# Substitutions in a helical minibinder against an MmcQ-like protein

The chosen site on this MmcQ-like protein posed a mixed chemical problem. Its loops displayed tyrosine and histidine rings, which offer both flat packing surfaces and hydrogen-bonding groups, amid numerous lysines and arginines. A binder had to cover the rings while accommodating the charges around them.

Target sequence: MDIEQVRDYCLQLPGVTEDAPYGPQMVVFRIEGKIFLHLPLEYADPRISIKLPPEEGQELRERYEAVSAAYHLNKRHWNDVLIENRFSEEQIKSWILESYRLVLNGLPKRLREKYSGA

Starting binder, 64 residues: NLSEREDLTEEQLREERQDRFAEESMAVFMAIMRALEAAGASPEELKEFNEEYQPAFDKALEEI

This is the structural model for those sequences.
Amino acid sequence: MDIEQVRDYCLQLPGVTEDAPYGPQMVVFRIEGKIFLHLPLEYADPRISIKLPPEEGQELRERYEAVSAAYHLNKRHWNDVLIENRFSEEQIKSWILESYRLVLNGLPKRLREKYSGA
Amino acid sequence: NLSEREDLTEEQLREERQDRFAEESMAVFMAIMRALEAAGASPEELKEFNEEYQPAFDKALEEI
Repeated sequence: MDIEQVRDYCLQLPGVTEDAPYGPQMVVFRIEGKIFLHLPLEYADPRISIKLPPEEGQELRERYEAVSAAYHLNKRHWNDVLIENRFSEEQIKSWILESYRLVLNGLPKRLREKYSGA
Repeated sequence: NLSEREDLTEEQLREERQDRFAEESMAVFMAIMRALEAAGASPEELKEFNEEYQPAFDKALEEI
């Protein structure tokens, strides 16, 4: 999966916005203002940072060299995933969707209810 | 607004504070990286700064 495919998939998810709060070299994707995916644009080996349950993130990091604790984020929850030629498109989309849902479920009840079908 | 989140545990509230801190720190870090690059810092110098920043960030995050 490449950078443009990640971007296109994120924007298909309900309520998702894209912005570049850190300058032009990184874009982020948000649900109700909360980031669920960081997409740096300048790595030679493309990657994403996604939020996962701590036990799941740890299991993935133990199983896959292409998964590591996120460098600039809370390493308990955030994982860097190398996306080019390491995993199926379906697997990467599943992790993106999981990160989106994890962040969505942390929103105030009134905001969560706007997305009850997501 | 965290005060409106009655259904969240103390751990979930701490995690929200940590994520907010990380976002704010990332903005400052990237602004410094851009300033260093504009001042002529090499890729190696930028990498060295990044590597020095990381332990300080990790320590500060744990104190939240």

All structures and outcomes reported here were predicted by computation, and none was measured experimentally.

The binder approached the target with an N-terminal loop and two helices. Each design was made from, and compared with, the best sequence up to that point, called the template.

## Design 1: D58E

Asp58, in the binder's second helix, formed a salt bridge with target Lys75. The modeled complex suggested that D58E left binding essentially unchanged. Glutamate kept the bridge and also packed against the lysine, so either acid length appeared able to reach this partner.

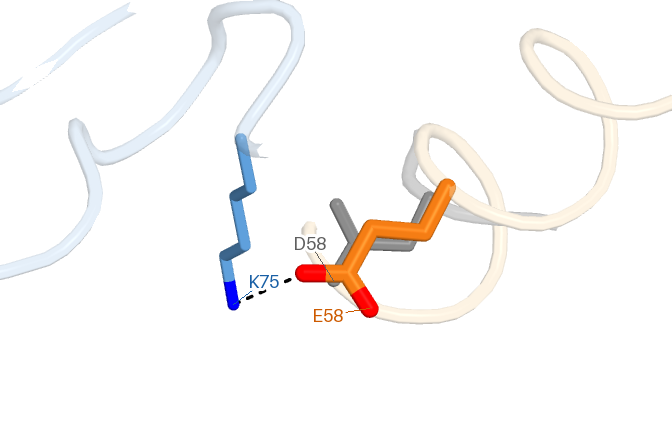
D58E beside target Lys75, with the old side chain in gray, the new one in orange and target residues in blue. The close-ups each come from a single predicted structure, whose polar contacts are dashed; the description keeps to bonds found in a majority of the models.

## Design 2: E11D

Glu11, in the binder's first helix, paired with target Arg76. The predicted consequence of E11D was preserved binding. The shorter acid made no stable target contact, while binder Glu4 gained packing against target Pro108 and Arg110. The lost bridge may have been worth little, or been offset by this rearrangement.

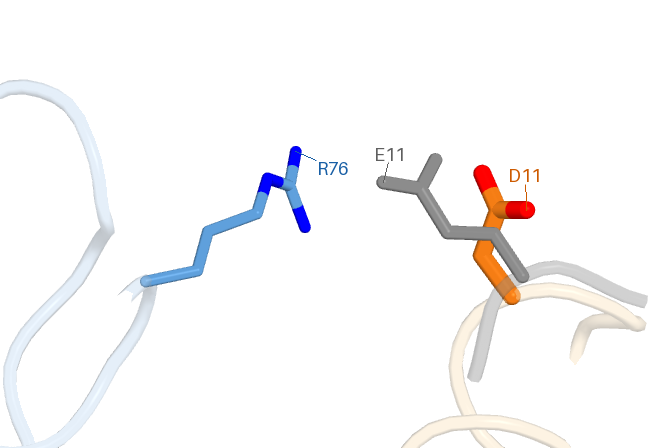
E11D and target Arg76.

## Design 3: R5N and E15T

In the binder's loop, Arg5 hydrogen-bonded to the backbone of target Gly106 and lay against Pro108, close to the like charge of Lys34. Binder Glu15, in the first helix, packed and hydrogen-bonded with target His77. Computational assessment placed the double substitution level with the template. Asn5 only grazed Pro108, and Thr15 retained the His77 packing alone. Relief of charge repulsion may have balanced the lost hydrogen bonds.

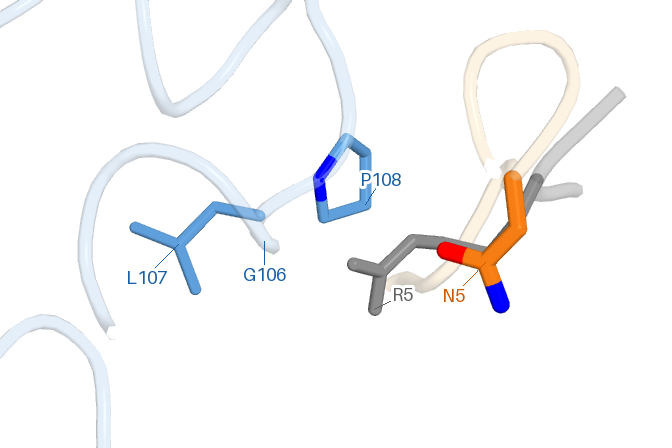
R5N with target Gly106, Leu107 and Pro108.

## Design 4: L8T and L61T

Binder Leu8, in the loop, brushed target Gly106, while binder Leu61, near the end of the second helix, rested against target Asn74. All told, the variant was predicted to bind more weakly. Neither threonine held a target contact. Lost packing at position 61, or threonine's poorer fit in a helix, could have been responsible, but the two substitutions were not separated.

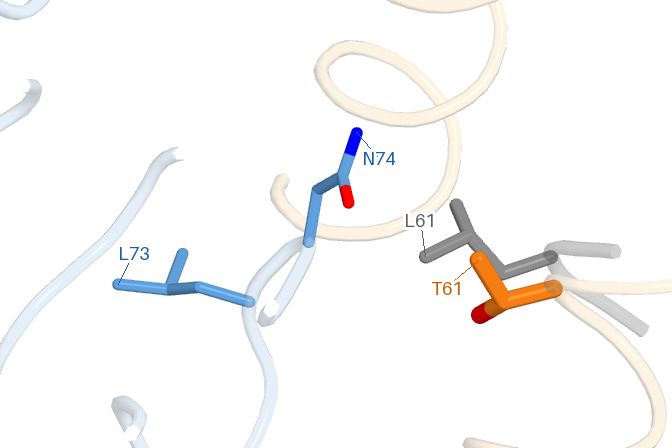
L61T with target Leu73 and Asn74.

## Design 5: E23D

Glu23, in the binder's first helix, packed against Ile35 on a target strand. For the E23D variant, predicted affinity fell. Aspartate made only glancing contact with target Tyr22, Ile35 and His38. Because the charge was unchanged, the loss probably reflected the missing methylene group, which had given glutamate reach and a nonpolar surface to lay against isoleucine.

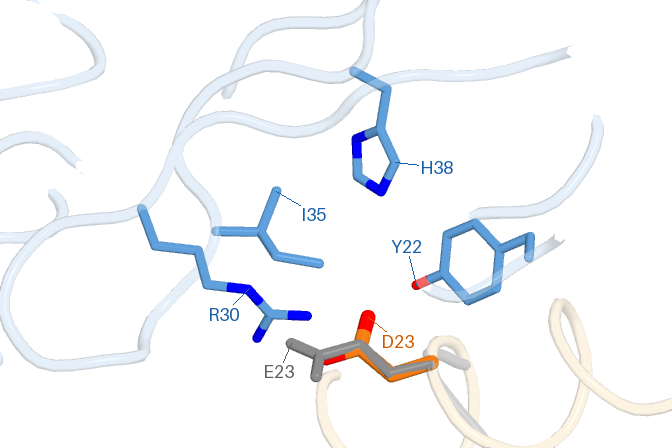
E23D among target Tyr22, Arg30, Ile35 and His38.

## Design 6: E51M

Glu51, in the binder's second helix, lay at the very edge of target Tyr71. Modeling suggested that E51M did not alter binding. Methionine found no lasting contact, presumably because this position was too peripheral for a hydrophobic side chain to become buried.

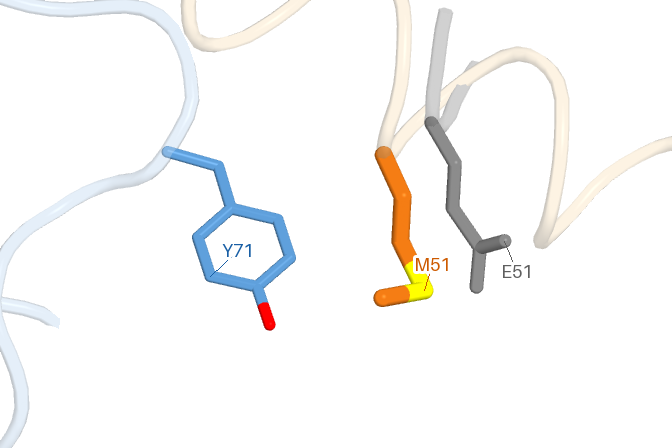
E51M and target Tyr71.

## Design 7: L8F

Binder Leu8, with its marginal contact to target Gly106, was next replaced alone. The computed effect of L8F was negligible. The new ring packed against target Pro108, but binder Arg5 ceased to do so, suggesting that one contact had simply displaced another.

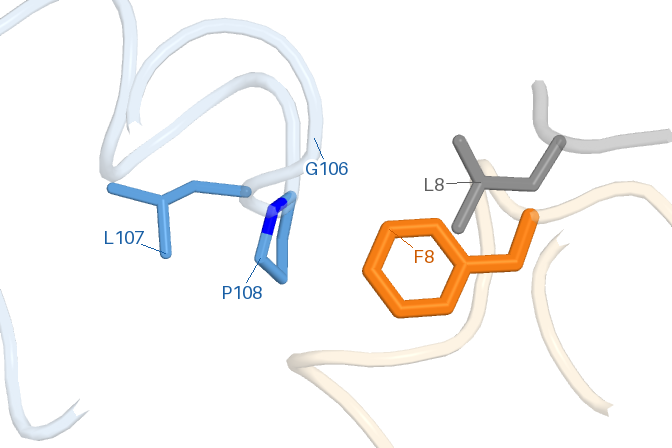
L8F with target Gly106, Leu107 and Pro108.

## Design 8: M30F

Met30, in the binder's first helix, lay against target Tyr22. Evaluation of M30F placed its predicted binding above that of the template. Phenylalanine kept the Tyr22 contact and extended to target Gln25 and Met26, while binder Glu4 replaced Arg5 against target Pro108. A broad, rigid ring probably covered the patch around Tyr22 more fully than the flexible thioether had. This design became the template.

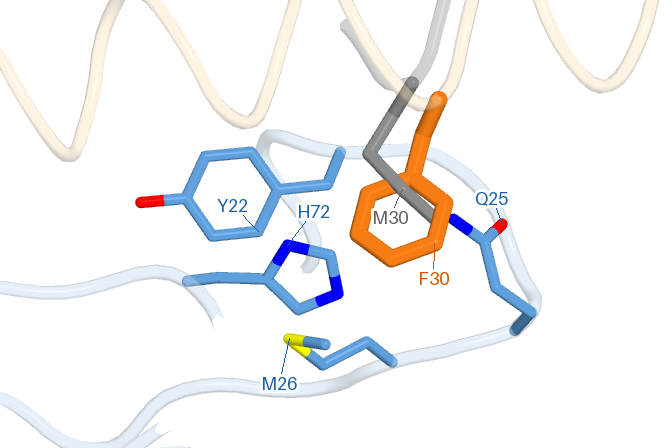
M30F with target Tyr22, Gln25, Met26 and His72.

## Design 9: E15D and F57I

Binder Glu15 engaged target His77, and binder Phe57, in the second helix, packed against target His72 and Leu73. Overall, the variant was predicted to bind no differently. Asp15 kept the His77 interactions and added a salt bridge to target Lys51. Ile57 lost its hold on the target, as did binder Leu61. Gains and losses may have canceled, so the result did not establish that Phe57 was dispensable.

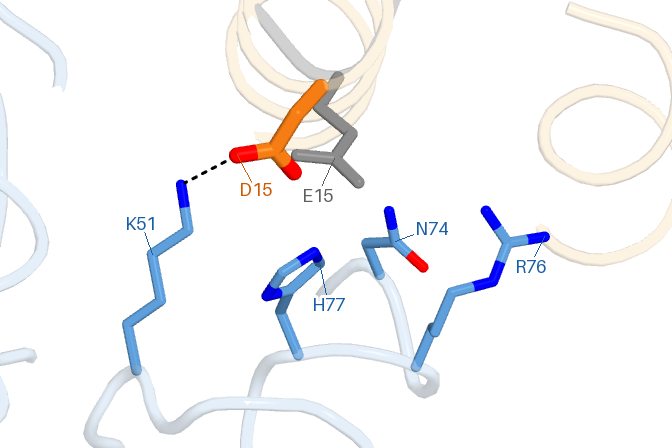
E15D with target Lys51, Asn74, Arg76 and His77.

## Design 10: E16T and D19E

In the binder's first helix, Glu16 paired with target Lys34, and Asp19 paired with target Lys51 while hydrogen-bonding to Trp78. With both substitutions, computed affinity dropped. Thr16 made no stable contact, and Glu19 remained on Trp78 but lost Lys51. Binder Glu15 also moved from target His77 to Arg76. Lengthening the acid at position 19 may have disturbed a closely spaced polar network, although E16T could have shared the cost.

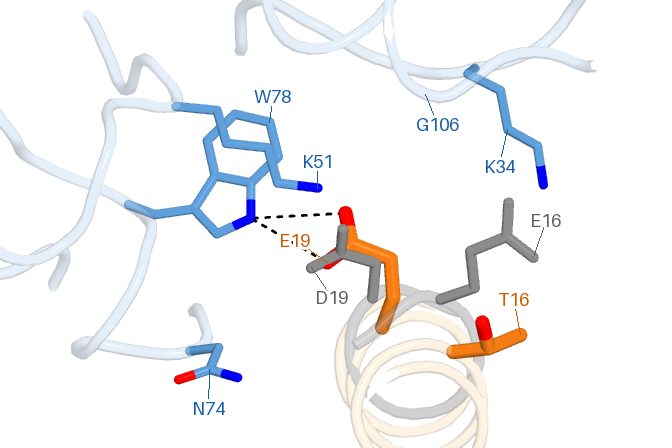
E16T and D19E with target Lys34, Lys51, Asn74 and Trp78.

## Design 11: N50D

In the template, Asn50 of the binder's second helix packed and hydrogen-bonded with target Tyr71. The model indicated that N50D tightened binding. Aspartate made the same interactions, so the contacts alone did not explain the gain. A carboxylate may have accepted a stronger hydrogen bond or better complemented the basic site. N50D was carried forward alongside M30F.

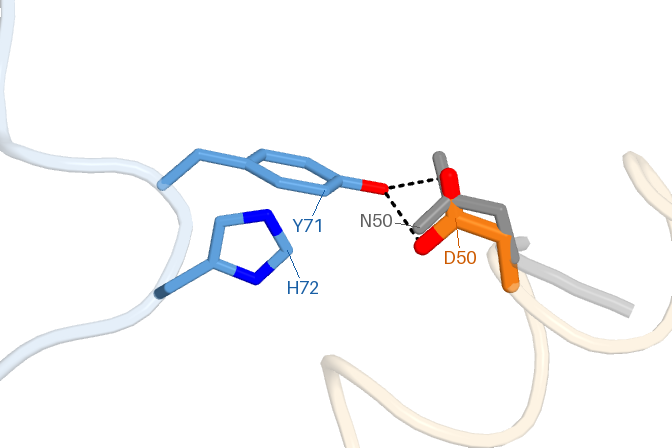
N50D with target Tyr71 and His72.

## Design 12: Q54Y and D58L

On the binder's second helix, Gln54 lay against target Tyr71 and hydrogen-bonded to His72, while Asp58 paired with target Lys75. The predicted consequence of the two substitutions was greatly weakened binding. Tyr54 packed on His72 and bonded to its backbone but left Tyr71, and Leu58 could not form the salt bridge. Binder Met26 also lost contact with target His38. Bulkier, less polar side chains appeared ill suited to this part of the target loop, though their separate effects were unknown.

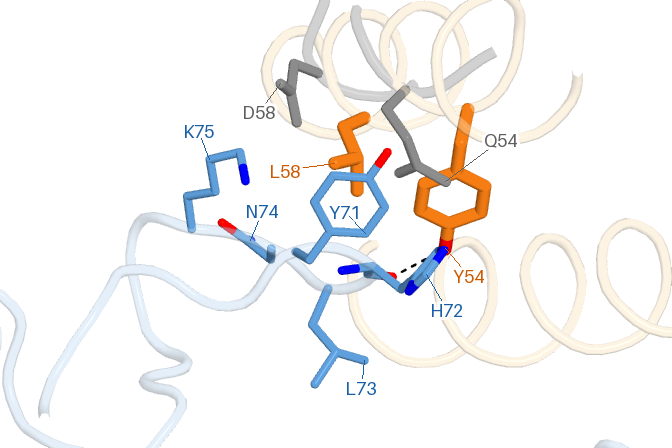
Q54Y and D58L beside the target loop from Tyr71 to Lys75.

## Design 13: L8I and E15M

Binder Leu8 skimmed target Gly106, and binder Glu15 now paired with target Lys51 in addition to engaging His77. The calculation put the double substitution on a par with the template. Ile8 made no stable contact, Met15 kept only the His77 packing, and binder Glu16 lost its bridge to target Lys34. These polar interactions therefore seemed to contribute little, which tentatively pointed to D19E as the costlier substitution in design 10.

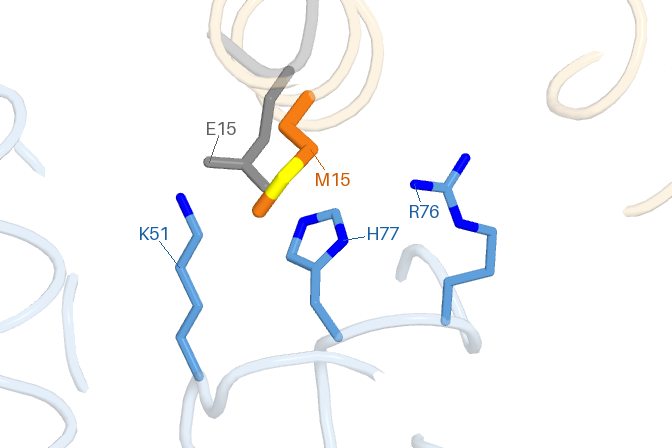
E15M with target Lys51, Arg76 and His77.

## Design 14: S3E

Ser3, in the binder's loop, had no persistent contact with the target. On balance, the S3E variant was expected to bind about as well as the template. Glutamate likewise found no partner, although binder Asp7 gained a hydrogen bond to the backbone of target Lys109. Extra negative charge this far from the surface apparently offered little.

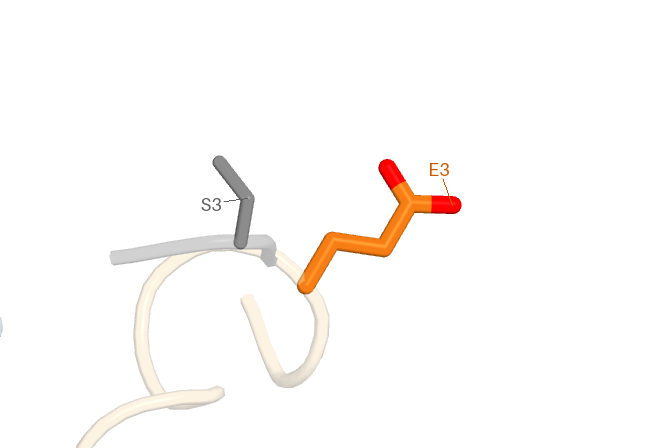
S3E, with the previous binder overlaid on the new pose and no target residue near enough to be drawn.

## Design 15: A27I and Q54E

Ala27, in the binder's first helix, touched target Tyr22, while binder Gln54 contacted target Tyr71 and His72. For this variant, predicted affinity rose. Ile27 set a larger nonpolar group against Tyr22, which binder Glu23 now also contacted. Glu54 retained the glutamine's interactions, added packing and a backbone hydrogen bond at His72, and both packed and formed a salt bridge with target Lys75. Fuller coverage of the tyrosine and better charge pairing were both plausible causes, and neither was tested alone. Both substitutions entered the template.

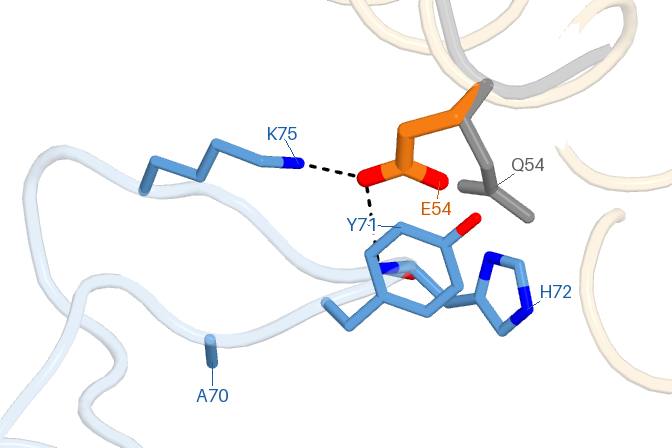
Q54E with target Ala70, Tyr71, His72 and Lys75.

## Design 16: E51R

Binder Glu51 still made only slight contact with target Tyr71. The modeled complex showed no appreciable change in binding with E51R. Arginine was equally peripheral. Tolerance of a charge reversal, as of methionine earlier, suggested that this position lay outside the working interface.

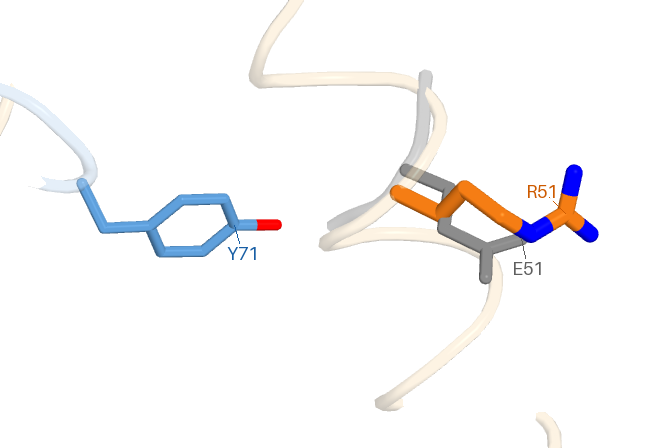
E51R and target Tyr71.

## Design 17: R20D

Arg20, in the binder's first helix, had no stable partner on the target. The computed result of R20D was unchanged binding. Aspartate formed a salt bridge with target Lys34, but binder Glu16 lost its packing against that lysine. A further acid at an already paired lysine was probably redundant.

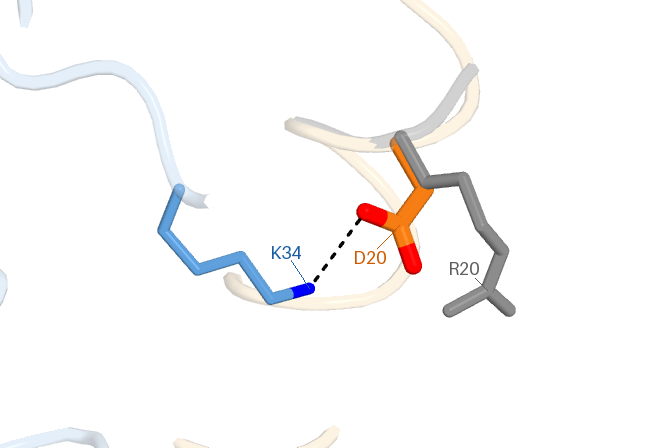
R20D and target Lys34.

## The final design

Design 15, carrying A27I, M30F, N50D and Q54E, was the best overall. It was predicted to bind far better than the starting sequence, and its interface was modeled with confidence.

Final binder sequence: NLSEREDLTEEQLREERQDRFAEESMIVFFAIMRALEAAGASPEELKEFDEEYEPAFDKALEEI

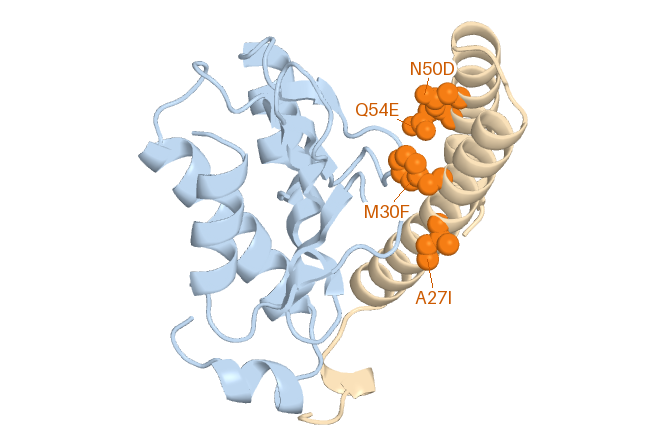
The final complex, with the target in pale blue, the binder in pale orange and the side chains that differ from the start as orange spheres.

## What the target asked of a binder

Around target Tyr22, the predictions favored nonpolar bulk: an aromatic ring at binder position 30 and, with less certainty, isoleucine at 27. Binder Met26, which was never varied, spanned this patch and target His72 and Leu73. At binder position 23, they favored glutamate, which reached target Ile35 and, in the final model, Arg30.

Along the target loop from Tyr71 to Lys75, the predictions favored acids on the binder's second helix: aspartate at 50, probably glutamate at 54, and either acid at 58. They also supported retaining binder Asp19 between target Lys51 and Trp78, and more tentatively Leu61 against target Asn74.

They argued against shortening binder Glu23 and against the pairs Q54Y with D58L, E16T with D19E, and L8T with L61T. Binder positions 3, 5, 11, 15, 20 and 51 tolerated the replacements tried, and position 8 accepted other hydrophobic residues. Negative charge was thus not rewarded everywhere on this basic site, and the predicted gains came from refining side chains already in contact with the target's aromatic loops.